# Tuning an antibody against APOBEC-2

The target was the CMP/dCMP-type deaminase domain of the human C->U-editing enzyme APOBEC-2.

Target sequence (residues unprefixed): GRNKTFLCYVVEAQGKGGQVQASRGYLEDEHAAAHAEEAFFNTILPAFDPALRYNVTWYVSSSPCAACADRIIKTLSKTKNLRLLILVGRLFMWEEPEIQAALKKL

Starting Fv (heavy chain H: and light chain L:, each numbered sequentially): VH: QVQLVQSGAEVKKPGASVKVSCKGSGYTLARQPTHWVRQAPGQRLEWIGEIIPIFGLTYYNQKFKGRVTLTVDISASTAYMELSSLRSEDTAVYYCARLRQTELGTFFLDVWGQGTLVTVSS VL: DVVMTQSPLSLPVTPGEPASISCRSSQSVLSFLGKNQLNWYLQKPGQSPQLLIYGASNRFSGVPDRFSGSGSGTDFTLKISRVEAEDVGVYYCMQFSVTTTTFGQGTKVEIK

The predicted pose of the binder on its target:
């Protein structure tokens, strides 16, 4: 298992004429019994307008678990208007091999 | 109870630096962003910046970029704001505040420090 | 840059009477989830600011129900249904954007 994950997201939407929307937020594990990554896809992603292009940056305190990594891959393959950048925290993750392996998979 | 306790008042000369501390208790400082806000005498509240401790991410009011540095010592549960190249117009009460959010991303500053008066006089 | 404009800047009131404070932002403060990133704070004389309203209309825990907030997007209002002596101070609206946070000029409420 992993420690409870804290996730900071930045969403930047692009449309005709440049950036249309920008928003920031935070998610933690335990929201509706979901990991923070799943919570983003269940709660935030449905609000995306299919006519816009989205650049999303995640700052995460723990690497995605295998199930979340699979969901990320599946979601990216189905969501052509989404680019996702995942940045894993440096304070405690530098020394964790599981975190480095998850980063390589993504 | 949840508290933010700031360091004491300081008197500085122009060109010096000041470092204000903000110690959090009753919560995990690493999990909550900390905002810094100042208020010059008789003036409005002015946002300085924000730090997200677990990532060391900072956002600064452009007015202060290059002169302000926000840091956190997680083990001491203490946030710091350092302002360099002080001028007389930097005389103000400096506040730290904890950011919280609802499940759907509505933000608010629910706990504020008591404020730290920094006086810059030539 | 988002500019927050409050009116009035000074509001003398008689105790027991209502008060209303307006806040306008130069850009919408709605998130793409439809949430207004708009707060109201009260700074009583000699004190730190305290949260009254978040999300434009939600009273923070412990805030009396005589305080209410309304509005969406760019135009917001804080109402005090019956002003009490303890309500004197400066009221600020505040918005969060992705990289910045901005306060209004403040509205000084005082007993006349």
């Amino acid at each position: 298992g992993r420690n409870k994950t804290f996730l900071c997201y930045v969403v930047e939407a692009q449309g005709k004429g440049g950036q249309v929307q920008a928003s920031r937020g935070y998610l933690e594990d335990e929201h509706a019994a979901a990991h923070a990554e799943e919570a983003f896809f269940n709660t935030i992603l449905p609000a995306f307008d299919p006519a816009l292009r989205y650049n999303v940056t995640w700052y995460v305190s723990s690497s995605p678990c295998a199930a979340c990594a699979d969901r990320i891959i599946k979601t990216l393959s189905k969501t052509k208007n989404l680019r996702l950048l995942i940045l894993v925290g440096r304070l405690f993750m530098w020394e964790e091999p599981e975190i480095q392996a998850a980063l390589k998979k993504l | 109870q949840v508290q933010l306790v700031q360091s004491g008042a300081e008197v500085k000369k122009p060109g010096a630096s000041v470092k204000v501390s903000c110690k959090g208790s009753g919560y995990t400082l690493a999990r909550q962003p900390t905002h810094w806000v100042r208020q010059a005498p008789g003036q409005r509240l002015e946002w300085i910046g924000e730090i997200i401790p677990i990532f060391g991410l900072t956002y600064y009011n452009q007015k202060f970029k290059g002169r302000v540095t926000l840091t956190v010592d997680i083990s001491a549960s203490t946030a710091y704001m350092e302002l360099s190249s002080l001028r007389s117009e930097d005389t103000a009460v400096y506040y730290c505040a904890r950011l919280r959010q609802t499940e759907l991303g509505t933000f608010f500053l629910d706990v504020w420090g008591q404020g730290t008066l920094v006086t810059v006089s030539s | 840059d988002v500019v927050m404009t409050q009116s009035p800047l000074s509001l003398p009131v008689t105790p027991g009477e209502p008060a209303s404070i307006s806040c306008r932002s130069s850009q919408s403060v709605l998130s793409f989830l439809g949430k207004n990133q708009l707060n109201w704070y009260l700074q009583k004389p000699g004190q730190s600011p305290q949260l009254l309203i978040y999300g434009a209309s939600n009273r923070f825990s412990g805030v009396p129900d005589r305080f209410s907030g309304s509005g969406s997007g760019t135009d917001f209002t804080l109402k005090i249904s019956r002003v009490e002596a303890e309500d004197v101070g400066v009221y600020y609206c505040m918005q969060f954007s992705v990289t910045t946070t901005t306060f209004g000029q403040g509205t000084k409420v005082e007993i006349k």

All structures and outcomes here came from computational modelling and scoring of the interface, not from experiments.

## 1. H:I54L and L:V98A

Pairing H:I54L in CDR-H2 with L:V98A in CDR-L3 had a neutral predicted effect, so the starting design remained the incumbent. H:L54 kept the isoleucine's contact with target F6 and added S61. The smaller L:A98 still lay against A22 and S23, and its backbone gained a hydrogen bond to R24.

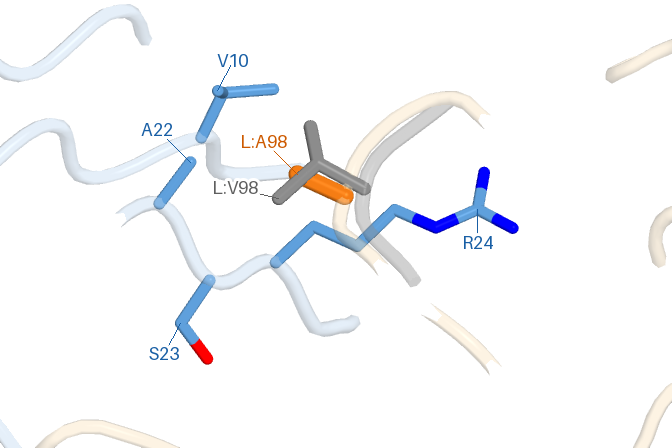
L:V98A beside A22, S23 and R24, with the old side chain gray, the new one orange and target residues blue. The close-ups each come from a single predicted structure, whose polar contacts are dashed; the text goes by what most predictions agree on, which may be fewer bonds.

## 2. H:I54L

On its own, H:I54L ranked level with the incumbent. The leucine touched F6 and reached L91, while H:L99 and H:F107 lost contact with Y26. The aromatic ring of F6 seemed to accept either aliphatic isomer.

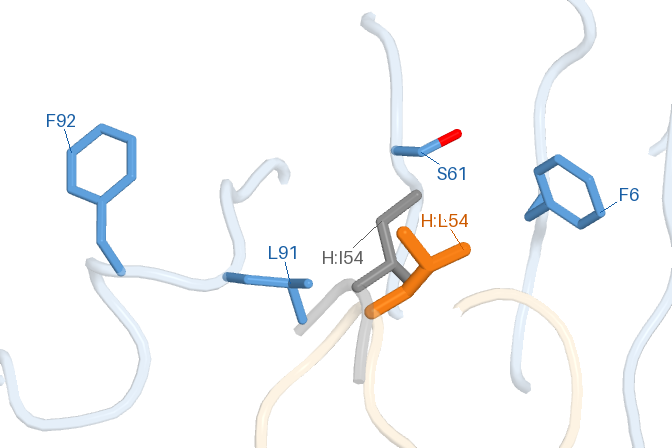
H:I54L with target F6, S61, L91 and F92.

## 3. L:S31N

The CDR-L1 substitution L:S31N left the ranking about the same and was not kept. Serine had only grazed S23, and the longer asparagine brushed Q21 and S23 just as lightly.

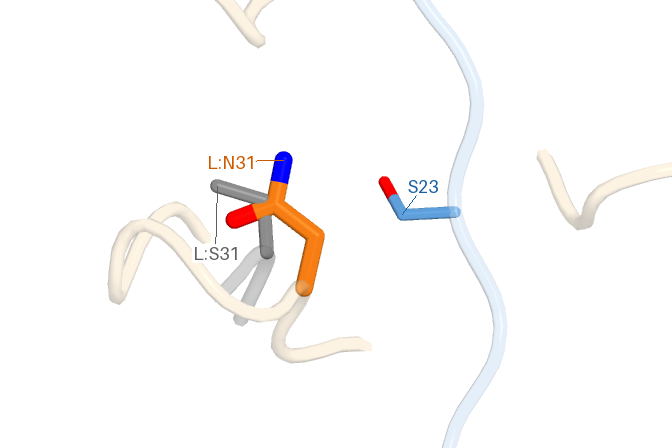
L:S31N next to target S23.

## 4. H:Q101S and H:E103M

A CDR-H3 variant with H:Q101S and H:E103M was comparable by the score, and the incumbent stood. H:S101 still touched Y26 but lost glutamine's hydrogen bond to that residue's backbone, while its own backbone bonded to target H31. Methionine extended the glutamate's packing from target H31 to A32 and T43. The gains and losses may have cancelled.

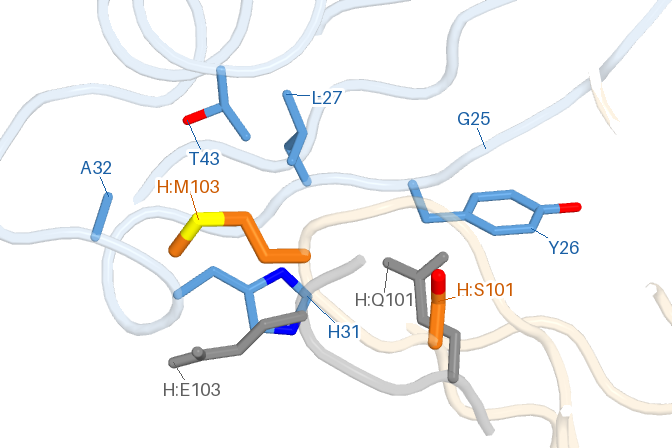
H:Q101S and H:E103M with target Y26, H31, A32 and T43.

## 5. H:E50W and L:V98W

Introducing H:E50W in CDR-H2 alongside L:V98W had a strongly negative predicted effect. H:E50 had formed a salt bridge with R24, and L:V98 had rested on A22 and S23. The variant could not be placed reliably, so its contacts were unknown. Losing the charge pair and crowding this target strand with large rings were both plausible causes.

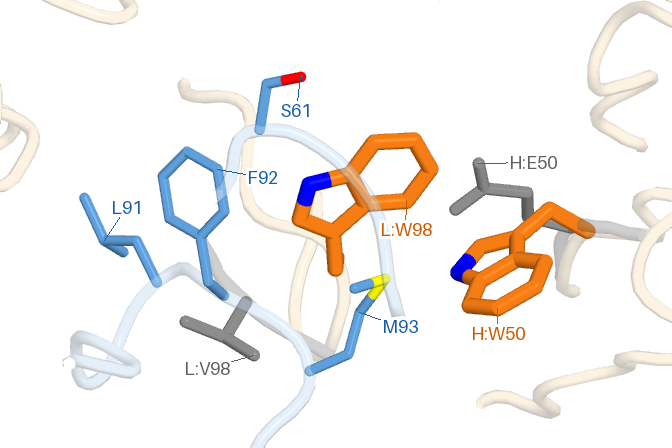
H:E50W and L:V98W near target S61, L91, F92 and M93, with the old binder laid onto the new pose.

## 6. L:F32Q

With L:F32Q in CDR-L1, the design ranked worse. Phenylalanine had covered a largely hydrophobic patch made of V11, S23, I44, A47 and F48. The glutamine variant gave no trustworthy binding geometry, but a polar amide was probably a poor match for that greasy surface.

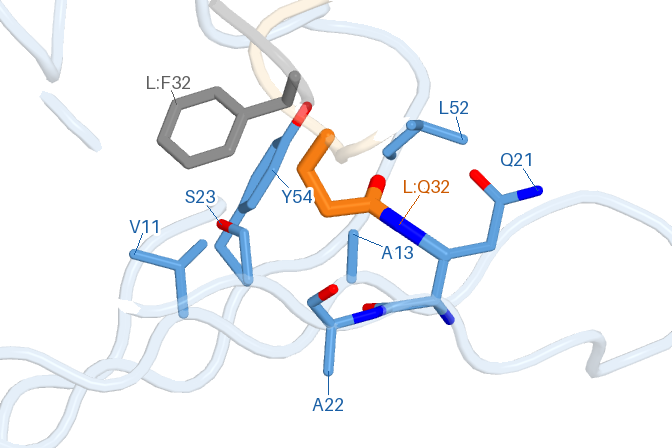
L:F32Q with target V11, Q21, S23 and Y54.

## 7. L:F32I and L:V98A

The combination of L:F32I and L:V98A was superior by the score and became the incumbent. Isoleucine gave up V11 and A47 but stayed against S23, I44 and F48, and its backbone now hydrogen-bonded to S23. L:A98 retained A22 and S23 and added a backbone bond to R24.

Smaller nonpolar side chains may have let both loops settle against the target strand. Neither substitution was tested alone, although L:V98A had brought no gain with a different partner in variant 1.

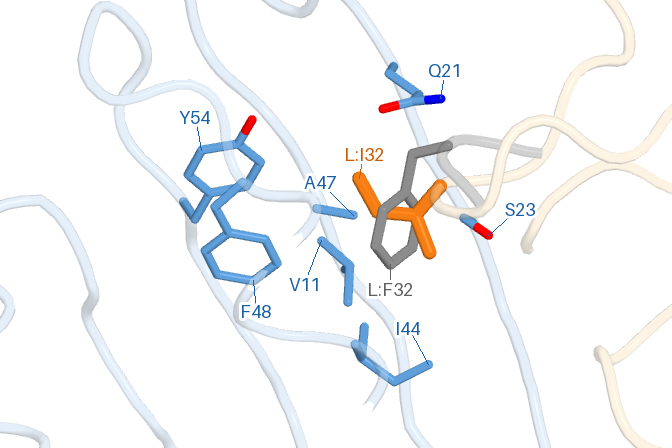
L:F32I among target V11, S23, I44, A47 and F48.

## 8. L:S31Y and L:L33Y

Next came L:S31Y with L:L33Y, which ranked far worse. In the incumbent, the backbone of L:S31 had bonded to Q21, and L:L33 had leaned on the helical residue I44. The model found no dependable placement for the variant, perhaps because the tyrosines were too bulky for a closely fitted CDR-L1.

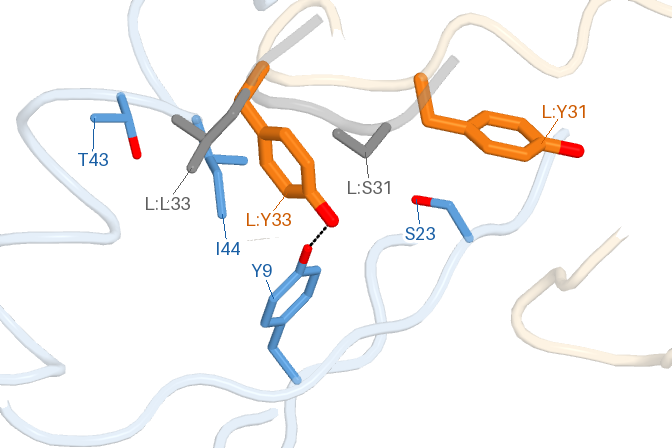
L:S31Y and L:L33Y near target Y9, S23, T43 and I44, with the old binder overlaid on the new pose.

## 9. H:G105H

The predicted effect of H:G105H in CDR-H3 was positive, and it was carried forward. Glycine had made no lasting contact. Histidine packed against Y9, G25 and L27 and hydrogen-bonded to Y9 and the backbone of Y26. Its flat ring with polar nitrogens apparently suited strands that offered both a packing surface and hydrogen-bond partners.

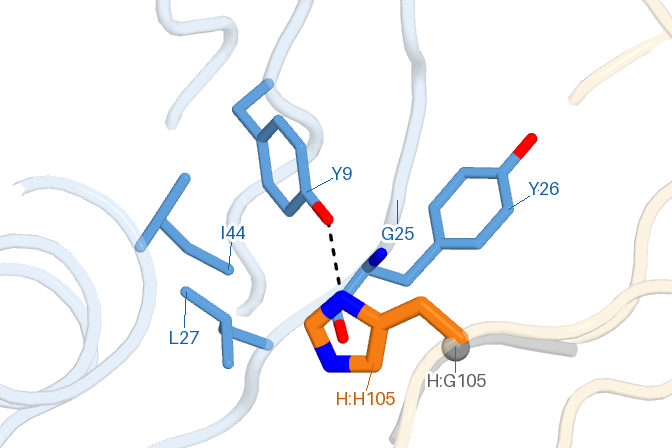
H:G105H with target Y9, G25, Y26 and L27.

## 10. H:R31K

In CDR-H1, H:R31K made little difference to the score and was set aside. Arginine's salt bridge to E28 disappeared, and the lysine sat near the similarly charged K4. Elsewhere, L:I32 picked up V11 and Y54. Either the bridge mattered little or that packing offset its loss.

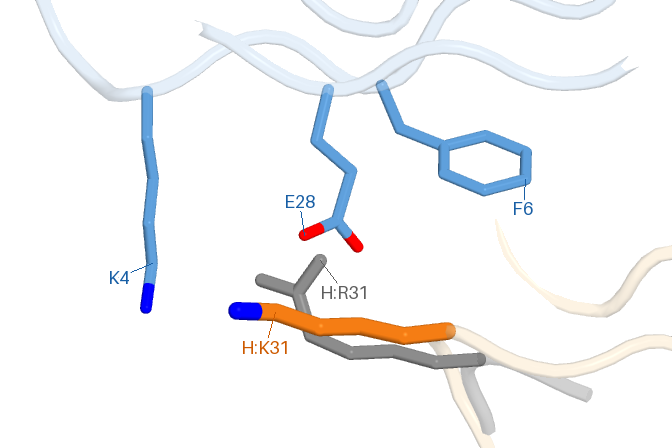
H:R31K with target K4, F6 and E28.

## 11. H:F55W and L:L33V

The variant carrying H:F55W and L:L33V was inferior by the score. In CDR-H2, H:F55 had nestled among F6, C8, Y59, V60 and S61, whereas tryptophan touched only Y59 and G89. L:V33 preserved the leucine's contact with I44. The binder shifted, and H:H105 lost its hold on Y9. An oversized indole was a plausible cause, though the valine could not be ruled out.

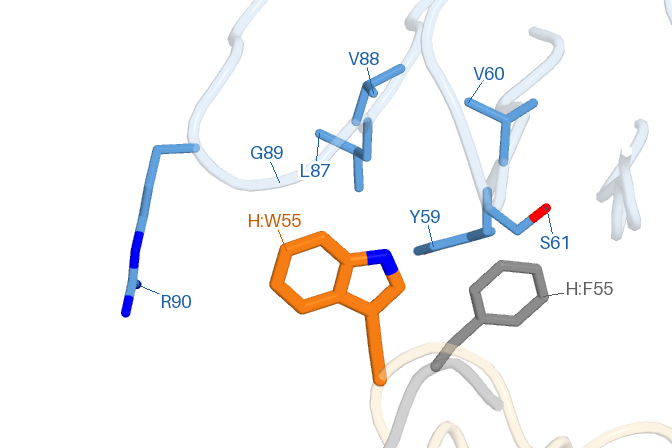
H:F55W beside target Y59, V60, S61 and G89.

## 12. L:I32F and L:A98V

Restoring the original light chain through L:I32F and L:A98V gave a design that ranked far worse. Phenylalanine spread onto V11, Q21 and A47, and its backbone bond moved from S23 to Q21. Valine added packing on R24 and kept the backbone bond there.

Meanwhile, H:I52 lost Y26, H:F55 lost F6 and H:H105 lost G25. Despite some new heavy-chain contacts, the extra light-chain bulk seemed to compromise the fit across the interface.

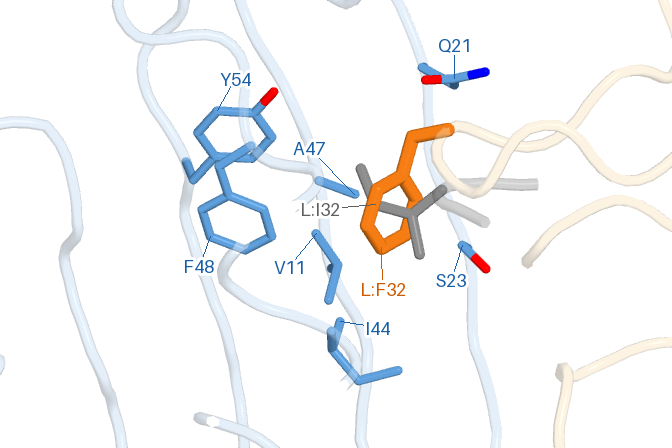
L:I32F among target V11, Q21, S23, I44, A47 and F48.

## 13. H:F107L

H:F107L, in CDR-H3, roughly tied with the incumbent and did not replace it. Leucine held on to R24 and Y26 but no longer covered G25. The backbone bond to R24 passed from L:A98 to L:S97. A sizeable hydrophobe appeared sufficient here, even without a ring.

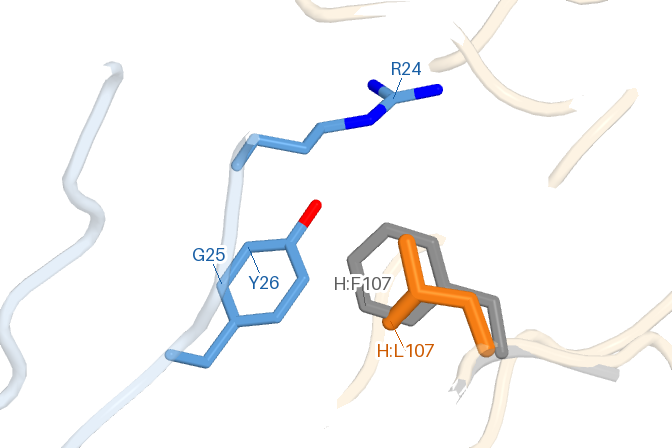
H:F107L against target R24, G25 and Y26.

## 14. H:Q101I and H:F107T

Together, H:Q101I and H:F107T had a large negative predicted effect. Isoleucine touched F6 and Y26 but could not reproduce glutamine's hydrogen bond to the Y26 backbone. Threonine kept Y26 while losing R24 and G25, and the bond from H:H105 to Y9 also vanished.

Each position had tolerated another substitution, in variants 4 and 13. The cost may therefore have come from these particular beta-branched residues, or from disturbing both sides of CDR-H3 at once.

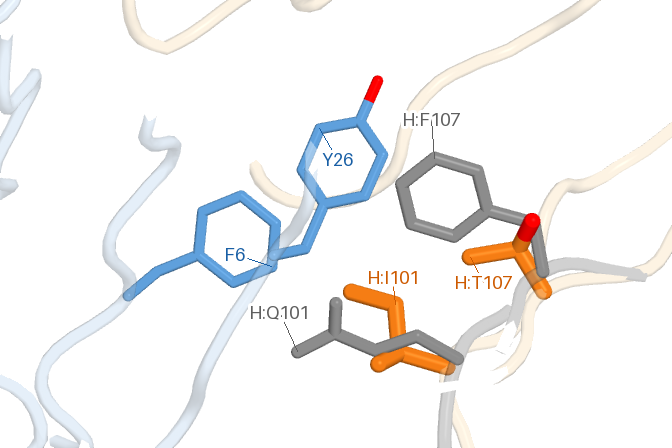
H:Q101I and H:F107T near target F6 and Y26, with the old binder superimposed on the new pose.

## 15. H:R31D

Reversing a charge with H:R31D was neutral by the score, leaving the incumbent in place. The E28 salt bridge was lost, aspartate only skimmed F6, and L:I32 again gained V11 and Y54. Taken with variant 10, this suggested that the charge at this position was not decisive.

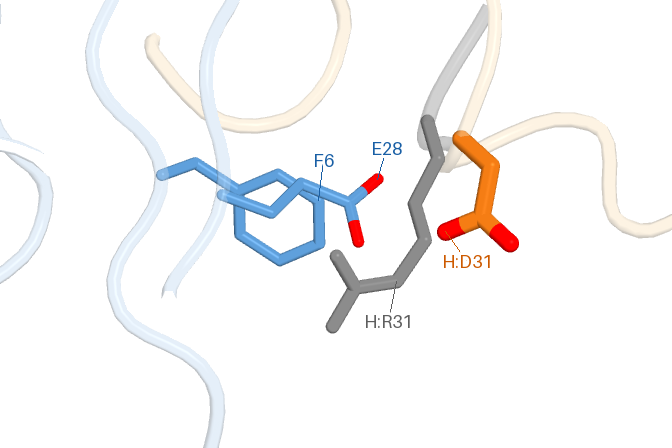
H:R31D with target F6 and E28.

## 16. H:Q32Y and H:I54L

The ranking hardly moved when H:Q32Y in CDR-H1 was combined with H:I54L, and the pair was not adopted. Neither H:Q32 nor its tyrosine replacement engaged the target consistently, while leucine simply took over isoleucine's contact with F6.

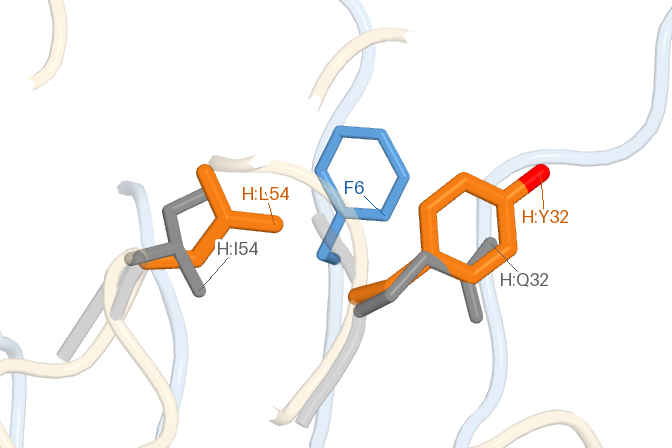
H:Q32Y and H:I54L with target F6.

## 17. H:I54L and L:S31N

Combining H:I54L with L:S31N produced a variant that ranked better and took over as the incumbent. H:L54 stayed on F6. Where L:S31 had only lightly touched Q21 and S23 in this comparison, L:N31 made a backbone hydrogen bond to Q21. H:H105 lost contact with G25.

Both substitutions had been neutral alone in the starting design, so the gain may have depended on their pairing or on the intervening changes. The contacts did not fully explain it, since serine had also shown the Q21 bond in an earlier comparison.

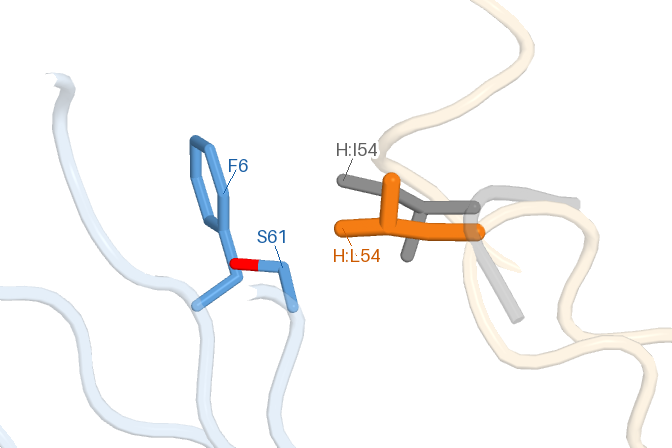
H:I54L beside target F6 and S61.

## 18. H:L99Y and H:H105I

The CDR-H3 pair H:L99Y and H:H105I proved far inferior by the score. Tyrosine pressed against Y26, which leucine had scarcely reached, but H:P33 and H:I52 lost that same residue. H:I105 touched Y9 and I44, giving up histidine's hydrogen bond to Y9 and its contact with L27. Crowding around Y26, the missing bond or both could have been responsible.

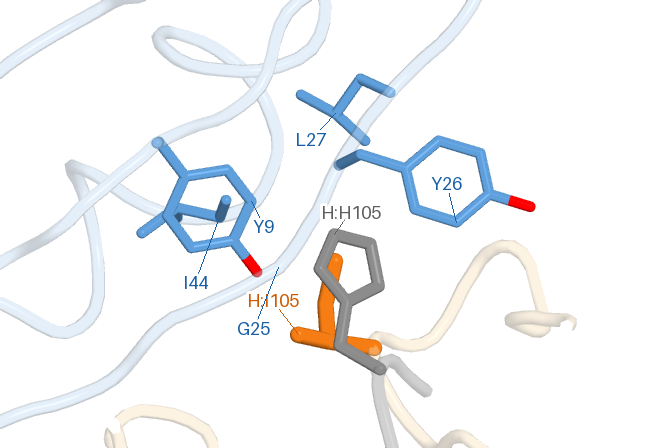
H:H105I with target Y9, Y26, L27 and I44.

## 19. H:T58I

H:T58I in CDR-H2 had essentially no predicted effect and was not retained. Neither threonine nor isoleucine made a persistent contact, so the change in polarity probably mattered little to the interface.

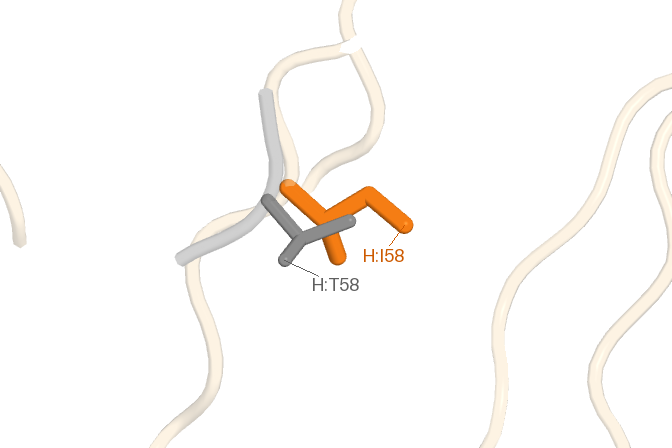
H:T58I, with no target residue close enough to be drawn.

## The final design and what the target wants

Variant 17 was the best overall and ranked far better than the start. It carried H:I54L, H:G105H, L:S31N, L:F32I and L:V98A, and its interface was predicted with moderate confidence.

Final sequence: VH: QVQLVQSGAEVKKPGASVKVSCKGSGYTLARQPTHWVRQAPGQRLEWIGEIIPLFGLTYYNQKFKGRVTLTVDISASTAYMELSSLRSEDTAVYYCARLRQTELHTFFLDVWGQGTLVTVSS VL: DVVMTQSPLSLPVTPGEPASISCRSSQSVLNILGKNQLNWYLQKPGQSPQLLIYGASNRFSGVPDRFSGSGSGTDFTLKISRVEAEDVGVYYCMQFSATTTTFGQGTKVEIK

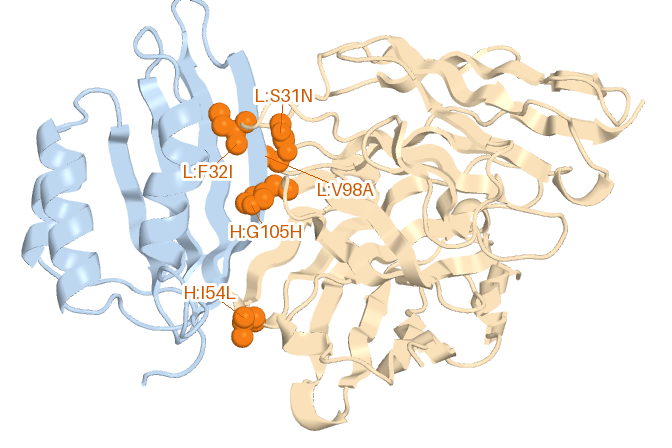
The final complex, with the target pale blue, the binder pale orange and side chains that differ from the start as orange spheres.

The predictions favored a close fit along the target strand from Q21 to L27. The light chain supplied backbone hydrogen bonds from L:L30 and L:N31 to Q21, from L:I32 to S23 and from L:A98 to R24. The preferred pairing was a medium hydrophobe at L:32, facing I44 and F48, with a small residue at L:98.

On the heavy chain, the predictions favored histidine at H:105, where it could both pack against and bond to Y9. The best design also kept acidic H:E50 opposite R24, a substantial hydrophobe at H:107, and H:P33, H:I52 and H:Q101 around Y26. An aliphatic residue at H:54 and phenylalanine at H:55 covered the patch formed by F6, C8, Y59 and V60. H:31 and H:58 tolerated the substitutions tried.

The predictions argued against polar glutamine at L:32 and, on the evidence of paired substitutions, against larger aromatics at occupied sites or removing several CDR-H3 interactions together. The one substitution that improved the ranking on its own put a side chain where there had been none.